Fitting a minibinder to a TetR-like C-terminal domain

A protein surface that mixes oily side chains with arginines and lysines poses a chemical problem: a partner must shield the oily parts from water without leaving charges buried and unpaired. Our target, a TetR-like C-terminal domain-containing protein from Pseudomonadota, offers such a site, mostly on helices. All structures and binding effects here are model predictions, not experimental findings.

Target sequence: MLRAVVAQGLKGFMARKRSNRQTADALADLKRGWDSWIAFAHERPKLFRLMVESTRSEPSVMDEAFVLMRAIVERLATEARLTAEVDAAARTIWAASSGVLTLFMQGMPAAEVKPTSELLFDALMAKLIRPK

Starting binder, 89 residues: SAYEKLKEIAKKILSNPPKTKKELKESMKEFKEAQKEFVEETKKNGKDSPEVKKFEEKLKDDFEILFQLLELILDLGEDPKKYFKDALN

Co-folded model of the target and the binder:
Amino acid sequence: MLRAVVAQGLKGFMARKRSNRQTADALADLKRGWDSWIAFAHERPKLFRLMVESTRSEPSVMDEAFVLMRAIVERLATEARLTAEVDAAARTIWAASSGVLTLFMQGMPAAEVKPTSELLFDALMAKLIRPK
Amino acid sequence: SAYEKLKEIAKKILSNPPKTKKELKESMKEFKEAQKEFVEETKKNGKDSPEVKKFEEKLKDDFEILFQLLELILDLGEDPKKYFKDALN
């Protein structure tokens, strides 16, 4: 089935794209990862919806996305920049991202979701990242 | 038939995907030509029903997402074949 094959290729592409673009700045990497799916949803909404639909039918895809995000959070912990344990911080960020995704999937245009996403990310970082 | 041609285009792309943007444009052109033939055949044969139109839209959407993914992979400089290699197993 063509749609299922494209979904499989998309999962591999998203995983590789995150891995190939890491920098020395873990916080910037986390912000970029957080923002990139909103940009993707805005630019290619049909492809993005396919990704979401396929992750609901294949639990391993969501596991891979979480693992990649958690790796960035672990880098922040290694740099002594987290206020919470890695798993707690990672699950908190994931839950918040899922809430933003729900708004988009319920029909809110990505351009309207963007300000909410930015505010939420800023609030998360204010809580989870050590002040100077 | 034009439908069988569309199926063969999909199989060809998945087994040997375009490796350059030029090849991608050629595949997109081939699809557009086959899609036009399909629409014309269904109209000539009196099979232009709402159900067939829904099928045509779904098929167009499926090819669109395939072409968009191929473009993203090529923009990264990757070989698309590694993302589809077990697709026909």

Each variant is compared with the baseline, the best design so far. Substitutions always refer to the binder.

Problem: Binder loop residue Phe84 rests against target Val5. How does p.Phe84Gln change affinity for the target?

Solution: It is predicted to lower it greatly. The variant cannot be placed reliably on the target. A polar amide is probably a poor cover for valine's hydrocarbon side chain.

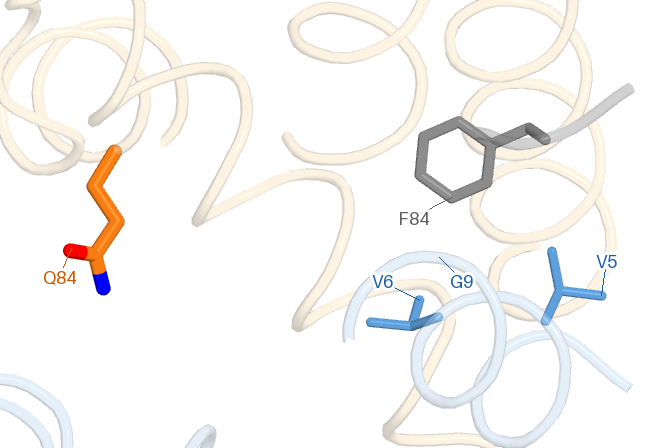
The p.Phe84Gln variant laid onto the baseline pose near target Val5, Val6 and Gly9, with the old side chain gray, the new one orange and target residues blue. Only one of the repeated predictions is pictured each time, with dashes for its possible hydrogen bonds; the text goes by what most predictions agree on, which may be fewer bonds.

Problem: Leu69, on binder helix 3, contacts target Val6, Gly9, Leu10 and Phe13. Does p.Leu69Met outperform the baseline at binding?

Solution: No, they are predicted to perform alike, so Leu69 stays. Methionine keeps those contacts and reaches target Leu47, while nearby contacts are both gained and lost. Either flexible or branched hydrocarbon seems to suit this patch.

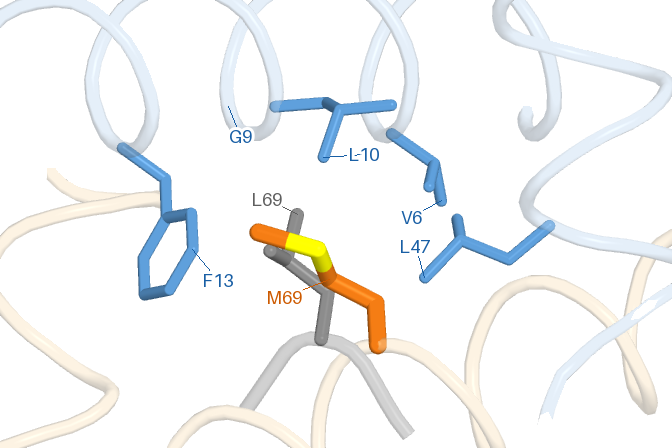
The p.Leu69Met substitution among target Val6, Gly9, Leu10, Phe13 and Leu47.

Problem: Binder Leu66, on helix 3, touches target Val6. Binder loop residue Tyr83 lies against target Gly12, Phe13 and Arg16, hydrogen bonding to the arginine. Could p.Leu66Ile/p.Tyr83Trp boost binding?

Solution: No, it is predicted to reduce binding, and no dependable pose emerges. Isoleucine branches closer to the backbone, and tryptophan is bulkier and lacks tyrosine's hydroxyl. Either could spoil the fit, but their effects cannot be separated.

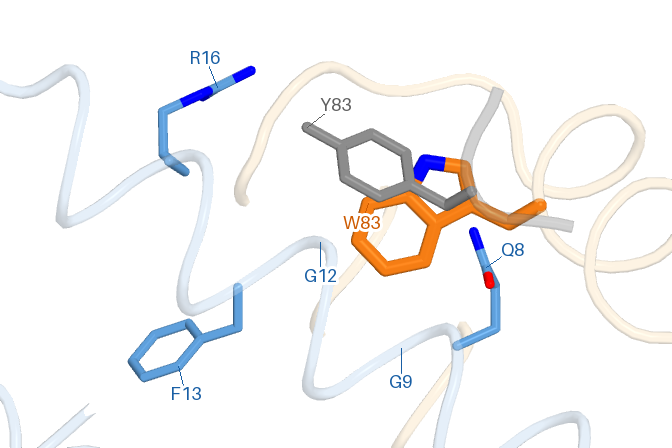
The p.Tyr83Trp substitution near target Gly12, Phe13 and Arg16.

Problem: Return to binder Leu69, amid target Val6, Gly9, Leu10 and Phe13. Should we expect p.Leu69Asp to boost binding?

Solution: No, expect a steep decline. The model finds no convincing placement. Since methionine is tolerated, the likely trouble is the cost of burying a carboxylate among nonpolar groups.

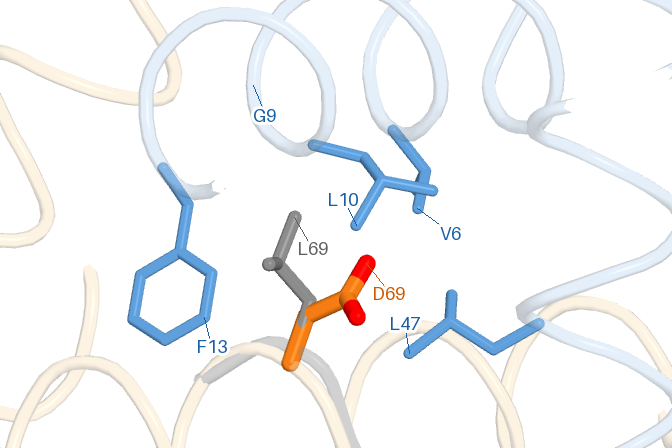
The p.Leu69Asp variant laid onto the baseline pose near target Val6, Leu10 and Phe13.

Problem: Binder loop residue Lys82 touches target Arg16, bringing positive charges close together. Is p.Lys82Glu a stronger binder than the baseline?

Solution: No, it is predicted to be weaker. The binder takes a different pose, where Glu82 has no lasting target contact. Reversing the charge yields no salt bridge, and the contacts do not explain the shift.

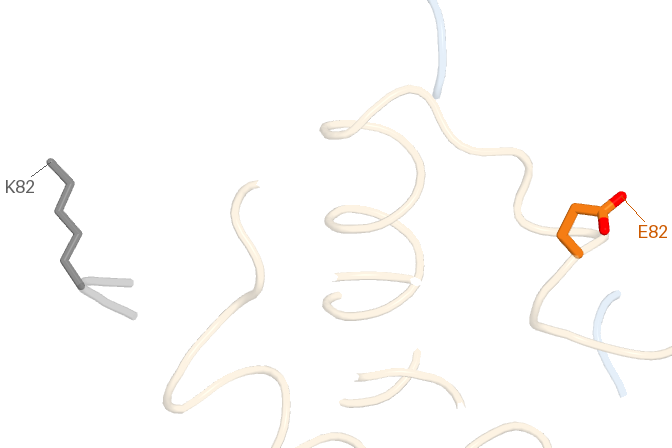
The p.Lys82Glu substitution, with the baseline binder laid onto the new pose and no target residue close enough to draw.

Problem: Binder Leu66 sits against target Val6. Does p.Leu66Glu do anything to binding at all?

Solution: Yes, it weakens predicted binding severely, leaving the pose uncertain. Valine offers a carboxylate nothing to pair with, so the charge probably loses water without compensation.

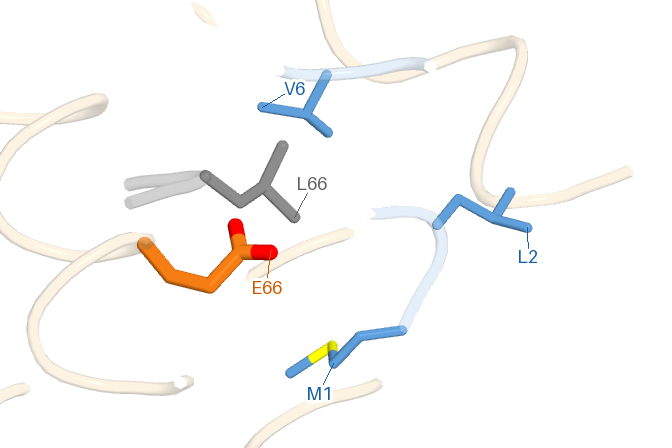
The p.Leu66Glu substitution near target Met1, Leu2 and Val6.

Problem: Gln68, on binder helix 3, leans on target Leu47. How does p.Gln68Trp change affinity?

Solution: It is expected to lower it. No trustworthy pose is available to show why. Although a leucine neighbor might welcome a nonpolar ring, tryptophan may be too large for this spot.

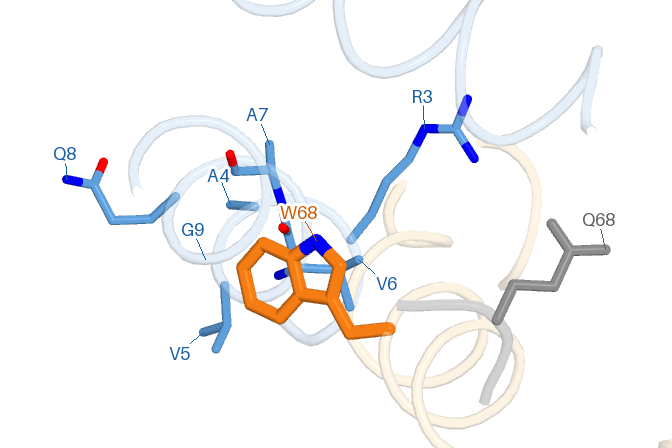
The p.Gln68Trp variant laid onto the baseline pose, with target Arg3 through Gly9 drawn.

Problem: On binder helix 3, Asp62 touches target Leu2 and forms a salt bridge with Arg3, while Leu72 contacts target Phe13 and Arg44. Does p.Asp62Glu/p.Leu72Met outperform the baseline?

Solution: Yes, it is predicted to bind better, and it becomes the baseline. Glu62 touches Leu2 and Arg3 without the salt bridge. Met72 keeps leucine's partners and adds target Phe40, and binder Asp75 now pairs with target Arg44. Methionine's longer reach may help, but this variant alone cannot divide the credit.

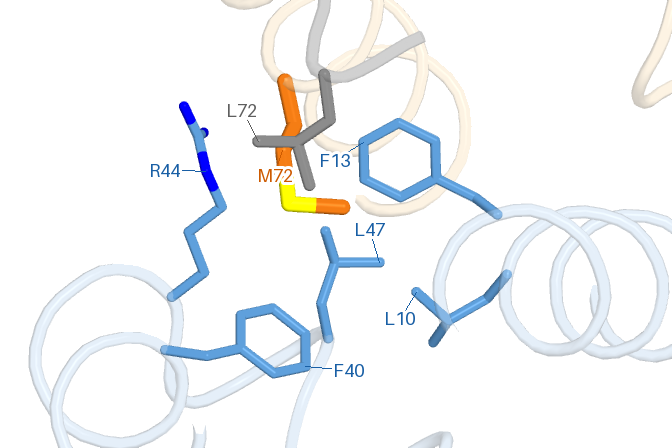
The p.Leu72Met substitution near target Phe13, Phe40 and Arg44.

Problem: Ile65, on binder helix 3, now contacts target Arg3 and Val6. Could p.Ile65Ala boost binding?

Solution: Yes, the model predicts a boost, and Ala65 joins the baseline. Alanine meets target Lys46 and Leu50 instead. Binder Glu62 gains a salt bridge with target Arg3, while binder Asp61 and Gln68 settle against target Lys46 and Arg44, respectively. Removing bulk apparently lets the helix seat better.

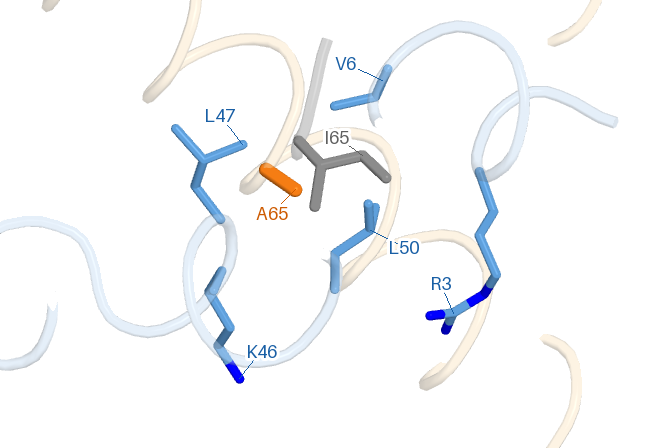
The p.Ile65Ala substitution among target Arg3, Val6, Lys46 and Leu50.

Problem: Glu71, on binder helix 3, forms a salt bridge with target Arg44. Should we expect p.Glu71Gln to boost binding?

Solution: No, expect a large decline. Gln71 hydrogen bonds to Arg44, but the binder's pose changes. Glutamine has nearly the same shape as glutamate, which suggests that the negative charge is what anchors this spot.

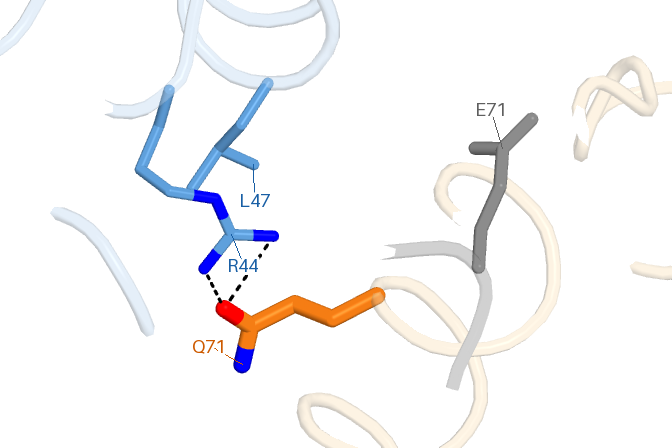
The p.Glu71Gln substitution near target Arg44 and Leu47, with the baseline binder laid onto the new pose.

Problem: Leu76, on binder helix 3, lies against target Phe13. Is p.Leu76Asp a stronger binder than the baseline?

Solution: Yes, it is predicted to be stronger, and Asp76 is carried forward. It still touches Phe13 and adds a salt bridge with target Lys17. Unlike positions 66 and 69, this one seems to lie at the rim of the oily patch, where an acid can find a positive partner.

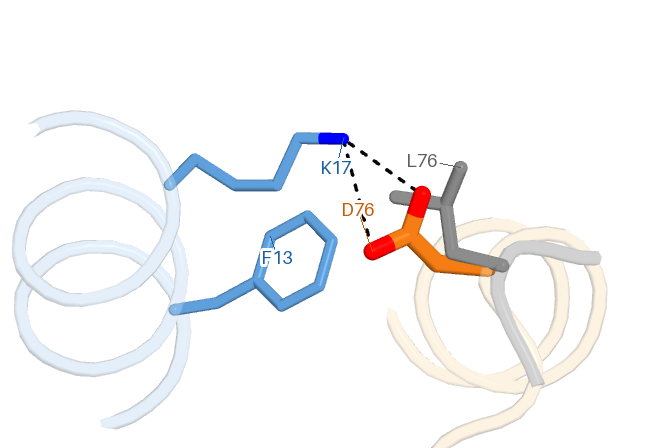
The p.Leu76Asp substitution beside target Phe13 and Lys17.

Problem: Binder Glu71 and Asp75, a turn apart on helix 3, both form salt bridges with target Arg44. Does p.Glu71Trp/p.Asp75Met do anything to binding at all?

Solution: Yes, it sharply weakens predicted binding. Neither new residue stays in contact with the target, and the bridges from binder Glu62 and Glu64 to target Arg3 and Lys46 also vanish. Leaving Arg44 without its acids is the likely cause, although the separate cost at position 75 is unknown.

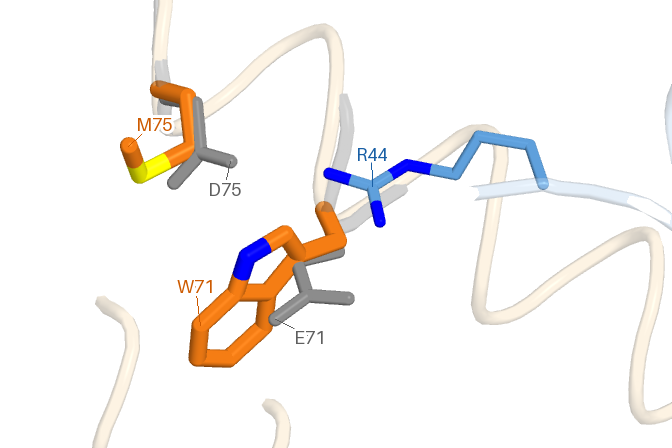
The p.Glu71Trp/p.Asp75Met substitutions near target Arg44.

Problem: Consider binder Phe84 again, resting on target Val5. How does p.Phe84Met change affinity?

Solution: It leaves the computed affinity about unchanged, so Phe84 stays. Met84 only grazes target Val5 and Gly9, and binder Leu14 picks up target Leu2. Set beside the glutamine result, this suggests that nonpolar character matters more here than an aromatic ring.

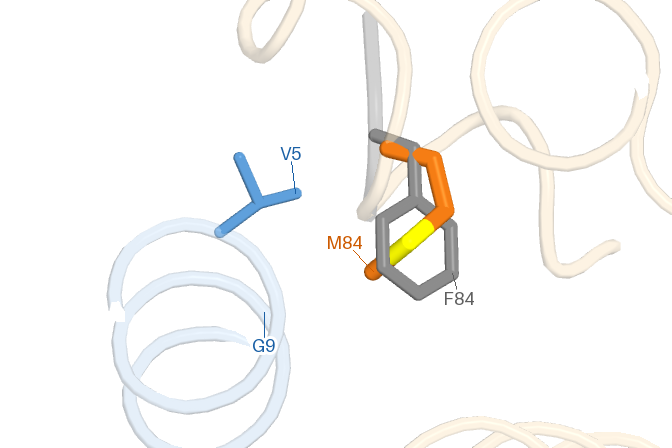
The p.Phe84Met substitution near target Val5 and Gly9.

Problem: Leu14, on binder helix 1, touches target Val5, and binder Ala65 meets target Lys46 and Leu50. Does p.Leu14Ile/p.Ala65Ile outperform the baseline?

Solution: No, it is predicted to underperform. Ile14 contacts target Leu2 as well as Val5. Ile65 returns to target Arg3 and Val6, and the neighboring contacts gained with alanine disappear. Restored bulk at 65 is the likely cause, given the earlier single substitution, but Ile14 is not tested alone.

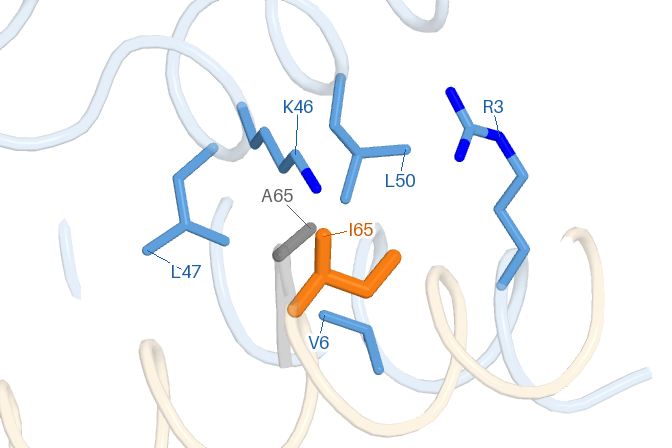
The p.Ala65Ile substitution among target Arg3, Val6, Lys46 and Leu50.

Problem: Binder Glu62 touches target Leu2 and forms a salt bridge with Arg3. Could p.Glu62Asp boost binding?

Solution: No, predicted binding stays about level, and Glu62 is kept. Aspartate makes the same contacts, including the bridge, so either acid appears to serve. This points to Met72 as the source of the earlier joint gain, though the baseline has changed since then.

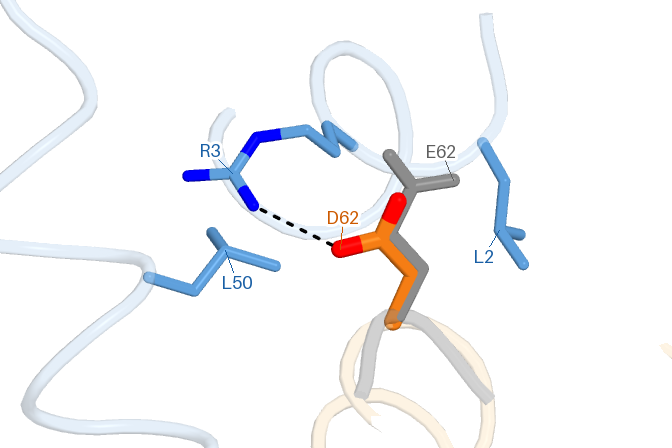
The p.Glu62Asp substitution near target Leu2, Arg3 and Leu50.

Problem: Binder Glu62 still lies against target Leu2 and pairs with Arg3. Should we expect p.Glu62Trp to boost binding?

Solution: No, expect a marked decline. Tryptophan touches both residues but cannot form the salt bridge. Binder Glu64 and Ala65 lose their packing against target Lys46, and binder Gln68 leaves target Arg44. Lost charge and added bulk may together unseat the helix.

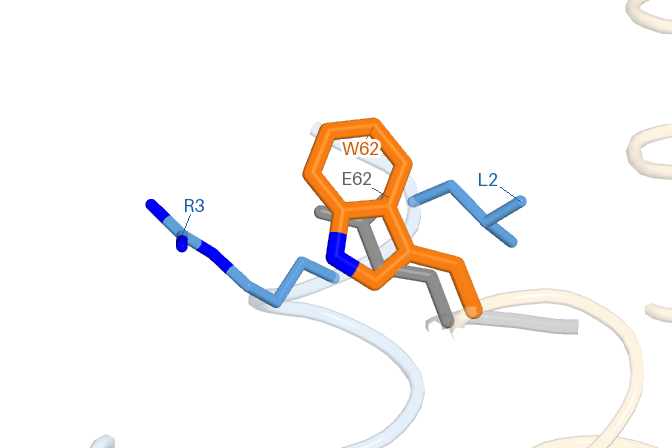
The p.Glu62Trp substitution beside target Leu2 and Arg3.

The best design overall carries p.Asp62Glu/p.Ile65Ala/p.Leu72Met/p.Leu76Asp. It is predicted to bind far better than the starting design, and its interface is modelled with confidence.

Final binder: SAYEKLKEIAKKILSNPPKTKKELKESMKEFKEAQKEFVEETKKNGKDSPEVKKFEEKLKDEFEALFQLLEMILDDGEDPKKYFKDALN

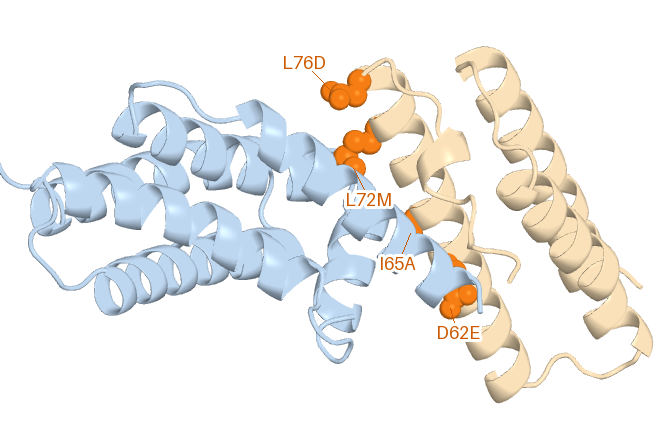
The whole final complex, with the target pale blue, the binder pale orange and side chains that differ from the start as orange spheres.

For this target, the predictions favor a helix with a nonpolar center and acidic edges. Binder Leu66 and a leucine or methionine at 69 cover the patch around target Val6, while Met72 reaches target Phe13 and Phe40. A small alanine suits position 65. In the loop, phenylalanine or methionine at 84 lies by target Val5, and Tyr83 rests against target Phe13 and Arg16.

Around that center, the predictions favor binder acids that meet positive target residues: either acid at 62 for Arg3, Glu71 with Asp75 for Arg44, and Asp76 for Lys17. Binder Asp61 and Glu64 pair with target Lys46, though neither is varied here.

The models advise against acids at binder positions 66 and 69, glutamine at 84, tryptophan at 62 or 68, and removing the charge at 71. Even near a target arginine, an added acid need not help, as p.Lys82Glu shows, so check that each intended salt bridge forms in the modelled complex.